The target is an SH3 domain-containing protein from Wallemia: MDLNIKDFAYNSADERYRGVYSNVASSVKTMLYDFEPENESELGVKQGQLVFIVDEFTQGWVVARRFKWFNARDDYELESVQGIIPFSYIDWEFSL

The starting binder is an antibody Fv, numbered sequentially along each chain: VH: QVQLQQSGADLVRPGASVKLSCTASGFTIKIRFIHWVKQRPEQGLEWIGRIDLITGETKYAPKFQDKATLTADTSSNTAYLQLSSLTSEDTAVYYCGRAAGLDSWGQGTTLTVSS VL: DIVMTQSQKLMSTSVGDRVSITCKASQIVDNMLAWYQQKPGQSPKPLIYLASKRHTGVPDRFTGSGSGTDFTLTINNVQSDDLADYFCLQLGFDPSTFGAGTKLELK

In silico complex, binder last:
Amino acid sequence: MDLNIKDFAYNSADERYRGVYSNVASSVKTMLYDFEPENESELGVKQGQLVFIVDEFTQGWVVARRFKWFNARDDYELESVQGIIPFSYIDWEFSL
Amino acid sequence: QVQLQQSGADLVRPGASVKLSCTASGFTIKIRFIHWVKQRPEQGLEWIGRIDLITGETKYAPKFQDKATLTADTSSNTAYLQLSSLTSEDTAVYYCGRAAGLDSWGQGTTLTVSS
Amino acid sequence: DIVMTQSQKLMSTSVGDRVSITCKASQIVDNMLAWYQQKPGQSPKPLIYLASKRHTGVPDRFTGSGSGTDFTLTINNVQSDDLADYFCLQLGFDPSTFGAGTKLELK
């Protein structure tokens, strides 16, 4: 499910994200469960889907982006939309 | 409970640089993202940027891109804010905080730039 | 940048009153809005996240409401310990931006 919190919410990684994600492996995790968003700030994801960890939010929430496609640590593209997902739904043991 | 301990107050001359520190500690919580905020009485609170203590990845507010440099020492759970080419406009209290929601704050570091 | 406007800089109240502090965003930020309390000489303390959710340890008399652009922090049964500055913060767009604050004082 691709829930678009806001089309205008964040610029893509074209200008701001390209140079800043040099060690993407530590930021890529997979989902333990499906998460169905209940409001516009929440990011819809499926069990086993790769997500990119953007930040911790607060009170058990994490800011993340979905991958548009992922080939390798230096060869991927993130979706422009970001949103929050529950901390406990993320497989923190996952490593690329 | 996360605790953020910041370096002490500093008095510096215009044109110099300064490096402020923020050390995170807690019983069971792994600290990853540290955010920095500037507070001046007349201009209020301004978000400076954040650093990922695991990867070293940074993000800055456009206003601070040429003023601030965020670094980290992951082994000591310490984030650093370096401010360059200091002017009187840099006189402020600087806070570090945990996560985008700033759910824990350091005690603040007062920086005074004296002409 | 998103401008966060707290139209009342100073509000006078009495212990036991209900007060409402407002915050308006210059663009829609959905529920990505937080509230903080700051007393003189202290760092800010978190009160509300996601517009309406209370942080752990925050008394029930503090409630957050609103979505989109218009947000309100309501303090029911004001106590003397609630006299402080109150700030909103939007987290929907980079850079995150704060309101200028509202000071709550006794009449």

All structures and outcomes here are computed predictions, untested by experiment.

## Heavy-chain L102E

Heavy-chain Leu102, in CDR-H3, has no lasting contact with the target. Introduce L102E and what you get is a steep decline in predicted binding relative to the starting design, the first baseline. The mutant cannot be placed reliably on the target, so contacts offer no explanation; the charge may disturb the loop's own packing.

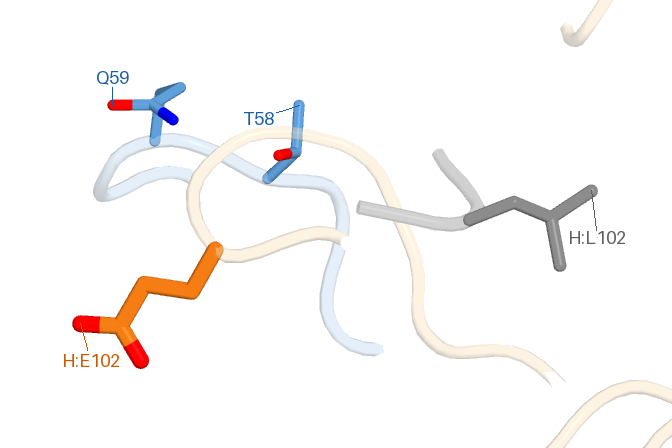
Heavy-chain L102E overlaid on the baseline pose, with the old side chain gray, the new one orange and target Thr58 and Gln59 blue. Here and below, any dashes link polar atoms that lie close in one sampled model; the text counts only contacts that most of the models share.

## Light-chain F93W

Light-chain Phe93, in CDR-L3, also lacks a steady partner. F93W appears inconsequential for predicted binding. The binder repositions, but tryptophan finds no partner either, suggesting that the larger ring adds nothing to recognition.

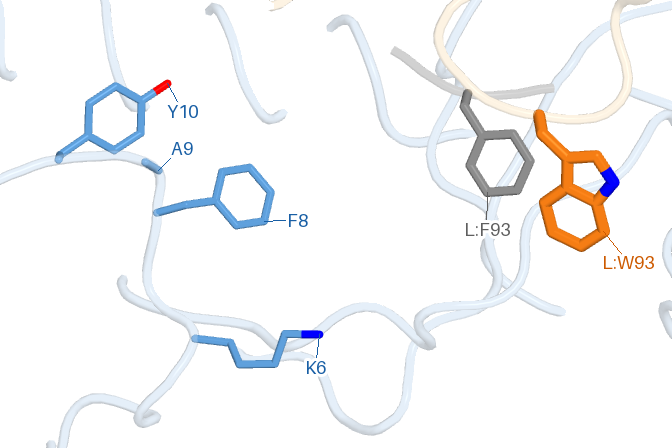
Light-chain F93W, with target Lys6, Phe8, Ala9 and Tyr10.

## Heavy-chain T55N

Heavy-chain Thr55, in CDR-H2, grazes target Asn23, Ser26 and Ser27. The T55N substitution is neutral with respect to predicted affinity. Asparagine lies against Asn23 and hydrogen-bonds to its backbone and to both serines. These bonds may merely replace bonds to water, and the baseline keeps threonine.

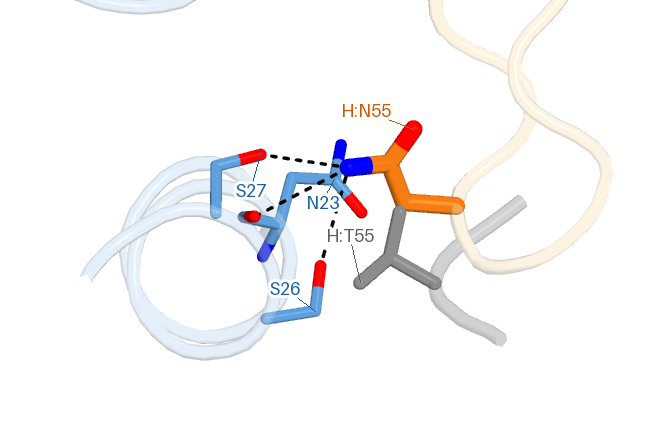
Heavy-chain T55N, with target Asn23, Ser26 and Ser27.

## Light-chain D30K

Light-chain Asp30, in CDR-L1, rests against target Glu40, which is also negatively charged. Introduce D30K and the result is a large improvement in predicted binding. Lysine keeps the contact with Glu40, and light-chain Thr56 gains a hydrogen bond to target Gln59. No salt bridge appears, so relief of repulsion is the likeliest reason. This mutant becomes the baseline.

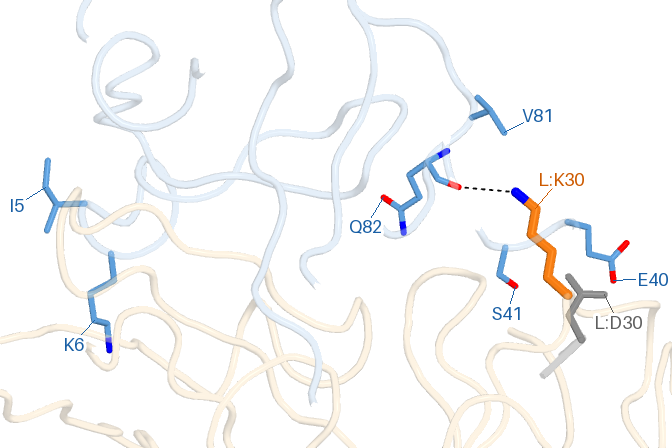
Light-chain D30K, with target residues including Glu40, Ser41 and Gln82.

## Heavy-chain R32F

Heavy-chain Arg32, in CDR-H1, hydrogen-bonds to target Ser27 and the backbone of Ser26. R32F appears detrimental to modelled binding. Phenylalanine only brushes target Glu56, and the binder moves, loosening its hold on target Ile53 and Asp55. New contacts, including a salt bridge from heavy-chain Lys30 to target Glu93, apparently cannot make up for arginine's hydrogen bonds.

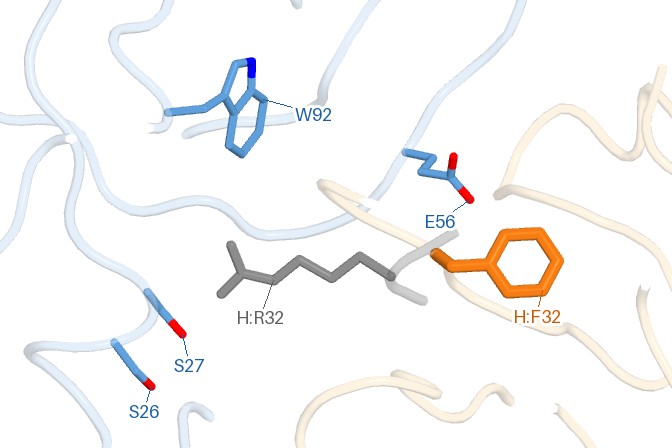
Heavy-chain R32F, with target Ser26, Ser27, Glu56 and Trp92.

## Heavy-chain L102E revisited

Heavy-chain Leu102 still has no stable target contact in the baseline carrying light-chain D30K. Here the L102E substitution greatly reduces predicted affinity. Again no dependable binding arrangement emerges, which is consistent with leucine having a structural role within the antibody.

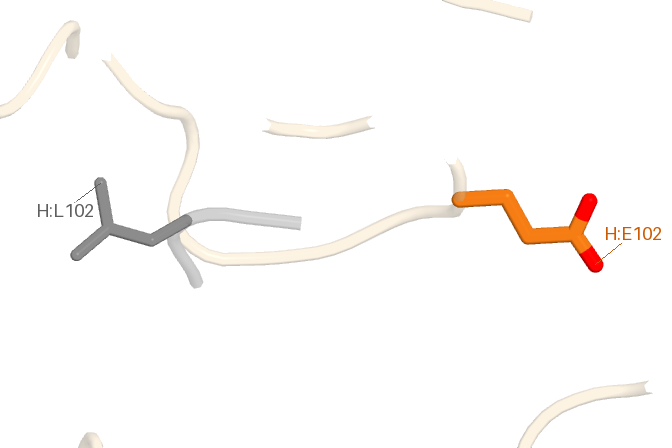
Heavy-chain L102E overlaid on the baseline pose, with no target residue near enough to draw.

## Light-chain L50N

Light-chain Leu50, in CDR-L2, sits against target Phe57 and Ile84. Introduce L50N and predicted binding falls sharply. Asparagine only skims these residues and target Ser41, which loses its hydrogen bond with light-chain Asn31. A polar amide is probably a poor cover for this hydrophobic patch.

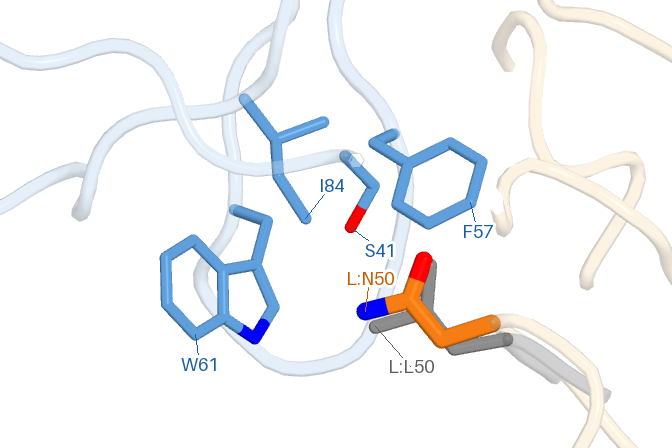
Light-chain L50N, with target Ser41, Phe57, Trp61 and Ile84.

## Heavy-chain F33S

Heavy-chain Phe33, in CDR-H1, lies along the target strand from Ile53 to Glu56. F33S appears highly detrimental to predicted binding. Serine hydrogen-bonds to target Asp55, but the binder shifts: heavy-chain Arg50 loses its salt bridge to that residue, and heavy-chain Arg32 releases target Ser26 and Ser27. The ring's broad surface seems to hold these polar contacts in register.

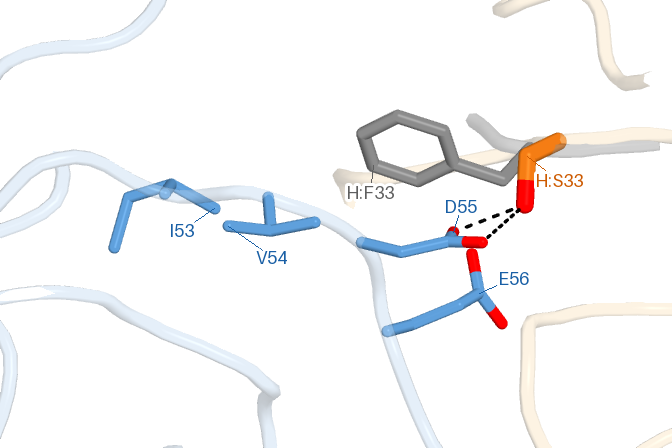
Heavy-chain F33S, with target Ile53, Val54, Asp55 and Glu56.

## Heavy-chain G101T

Heavy-chain Gly101, in CDR-H3, shares a backbone-to-backbone hydrogen bond with target Phe57. The G101T substitution reduces computed affinity. Threonine trades that bond for packing against target Phe57 and Thr58, and the displaced binder loses the hydrogen bonds of heavy-chain Arg32. There may be too little room here for a side chain.

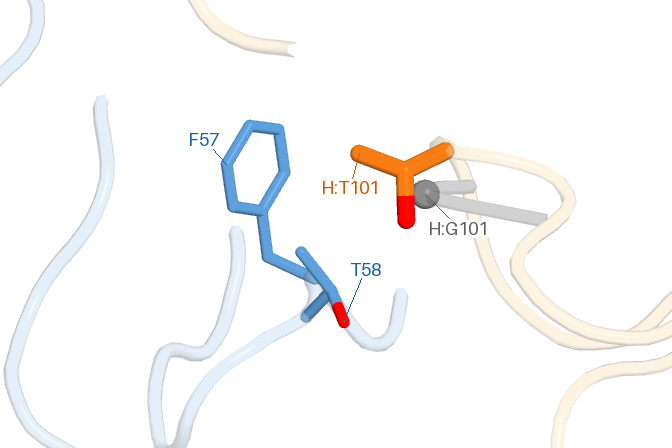
Heavy-chain G101T, with target Phe57 and Thr58.

## Heavy-chain D52P

Heavy-chain Asp52, in CDR-H2, makes only glancing contact with target Ser27. Introduce D52P and what follows is a decline in predicted binding. Proline finds no steady partner, and the binder resettles, parting heavy-chain Arg32 from the target serines and heavy-chain Glu57 from target Tyr21. Proline's constrained backbone may reshape the loop.

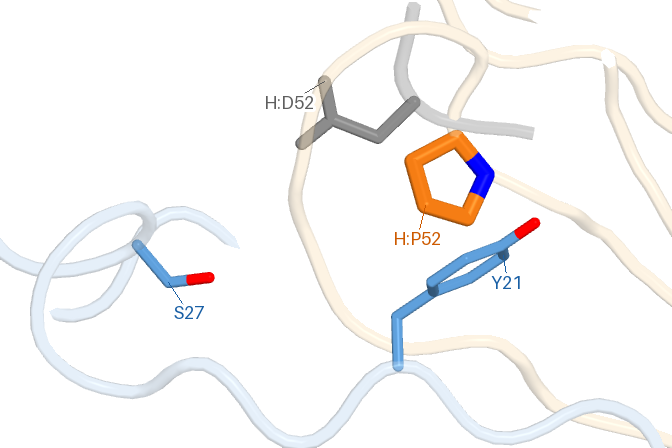
Heavy-chain D52P, with target Tyr21 and Ser27.

## Heavy-chain G101Y

This change puts an aromatic ring at heavy-chain Gly101, the backbone partner of target Phe57. G101Y appears severely detrimental to modelled binding. Tyrosine keeps the backbone bond and presses against target Phe57 and Thr58, but light-chain Tyr49 loses its packing with target Gln59, as does light-chain His55 with Thr58. As with threonine, added bulk seems to come at the expense of contacts elsewhere.

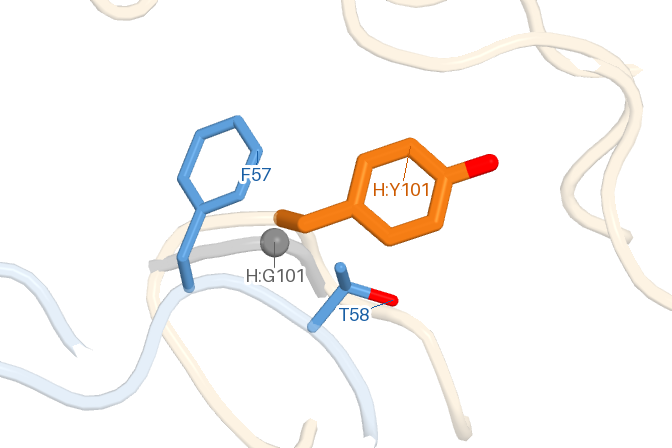
Heavy-chain G101Y, with target Phe57 and Thr58.

## Light-chain L91Y

Light-chain Leu91, in CDR-L3, leans on target Phe57. The L91Y substitution strongly reduces predicted affinity. Tyrosine still meets Phe57, but the binder moves. Despite some new contacts, it loses the heavy-chain Arg32 hydrogen bonds and the salt bridge between heavy-chain Arg50 and target Asp55. The ring is probably too large for the space.

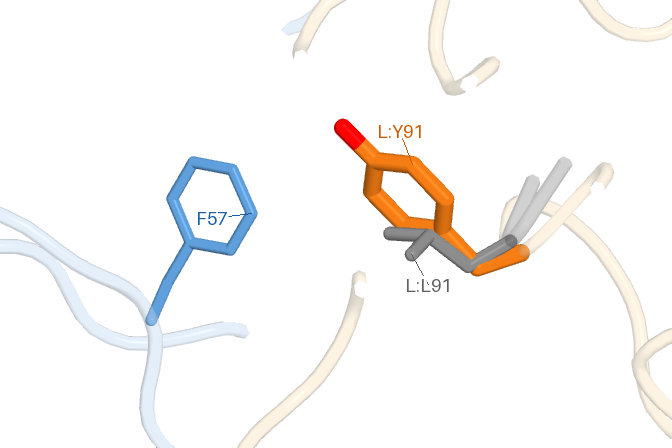
Light-chain L91Y, with target Phe57.

## Light-chain H55K

Light-chain His55, in CDR-L2, nestles against target Thr58. Introduce H55K and you get a large drop in computed binding. Lysine just reaches target Gln59, and heavy-chain contacts with target Ile53 and Asp55 give way as the binder shifts. A flexible, charged chain seems unable to replace the compact ring.

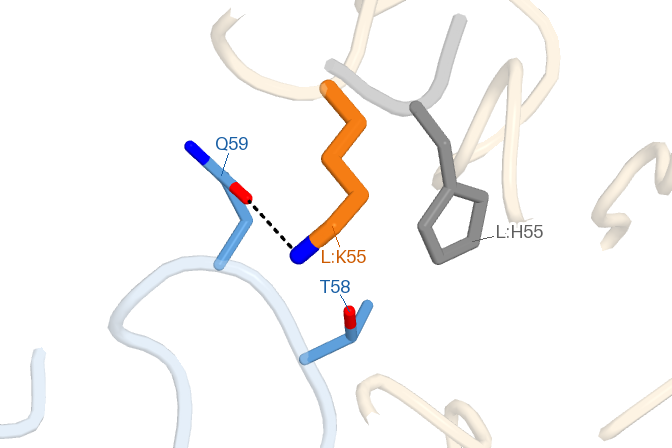
Light-chain H55K, with target Thr58 and Gln59.

## Light-chain L91Q

This change places an amide at light-chain Leu91, which contacts target Phe57. L91Q appears beneficial to predicted binding. Glutamine preserves the contact, and as the binder adjusts, the Phe57 backbone gains a hydrogen bond from heavy-chain Arg98 and loses the one with heavy-chain Gly101. Slimmer and more flexible than tyrosine, glutamine may permit a better fit, though the contacts do not fully explain the gain. This mutant becomes the baseline.

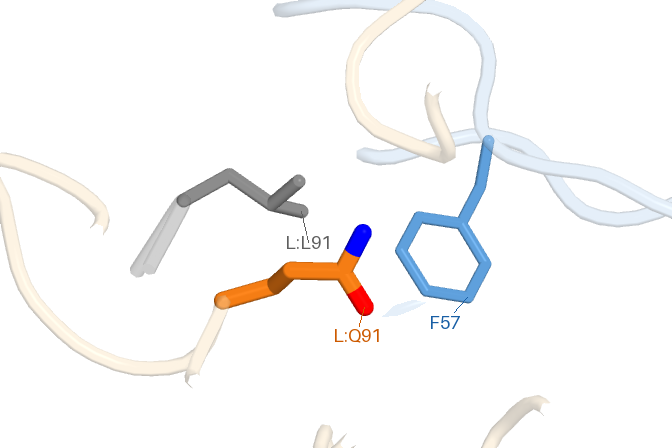
Light-chain L91Q, with target Phe57.

## Light-chain N31S

Light-chain Asn31, in CDR-L1, hydrogen-bonds to target Ser41 and, through its own backbone, to target Glu40. The N31S substitution leaves predicted affinity about the same. The binder shifts and serine retains only a faint contact with Glu40, suggesting that those bonds contribute little. The change is not kept.

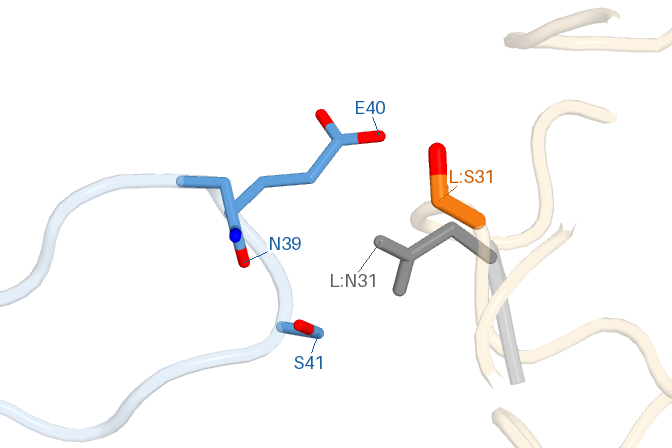
Light-chain N31S, with target Asn39, Glu40 and Ser41.

## What the target asks of a binder

The best design carries light-chain D30K and L91Q. It has a confidently modelled interface and is predicted to bind far better than the starting design.

Its sequence is: VH: QVQLQQSGADLVRPGASVKLSCTASGFTIKIRFIHWVKQRPEQGLEWIGRIDLITGETKYAPKFQDKATLTADTSSNTAYLQLSSLTSEDTAVYYCGRAAGLDSWGQGTTLTVSS VL: DIVMTQSQKLMSTSVGDRVSITCKASQIVKNMLAWYQQKPGQSPKPLIYLASKRHTGVPDRFTGSGSGTDFTLTINNVQSDDLADYFCLQQGFDPSTFGAGTKLELK

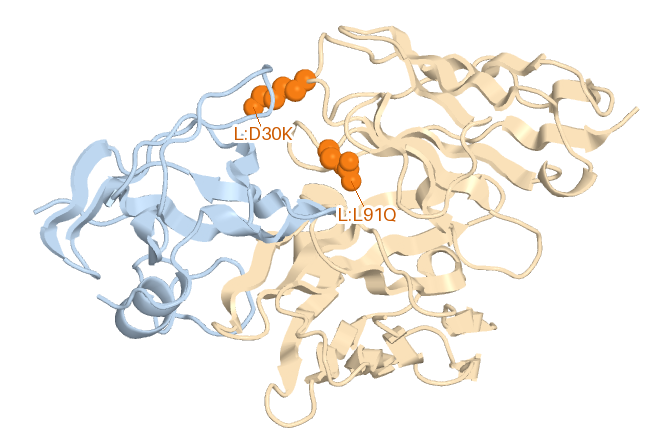
The final complex, with the target pale blue, the binder pale orange and the side chains changed by light-chain D30K and L91Q as orange spheres.

The predictions favor a binder that grips the target from Ile53 to Gln59. In the heavy chain, this means aromatic Phe33 along the strand, His35 and Arg50 at target Asp55, and Arg98 at target Glu56, while Arg32 donates hydrogen bonds to the target's helical serines. CDR-H3 fares best with tiny Gly101 and nonpolar Leu102.

In the light chain, they favor lysine over aspartate at position 30, beside target Glu40. They also favor hydrophobic Leu50 on target Phe57 and Ile84, the His55 ring on target Thr58, and slender Gln91 against target Phe57.

They argue against like charges in contact, added bulk around target Phe57, loss of the existing packing surfaces, and proline at heavy-chain position 52 or glutamate at 102. A new local contact is no assurance of better predicted binding, particularly when established contacts elsewhere are lost.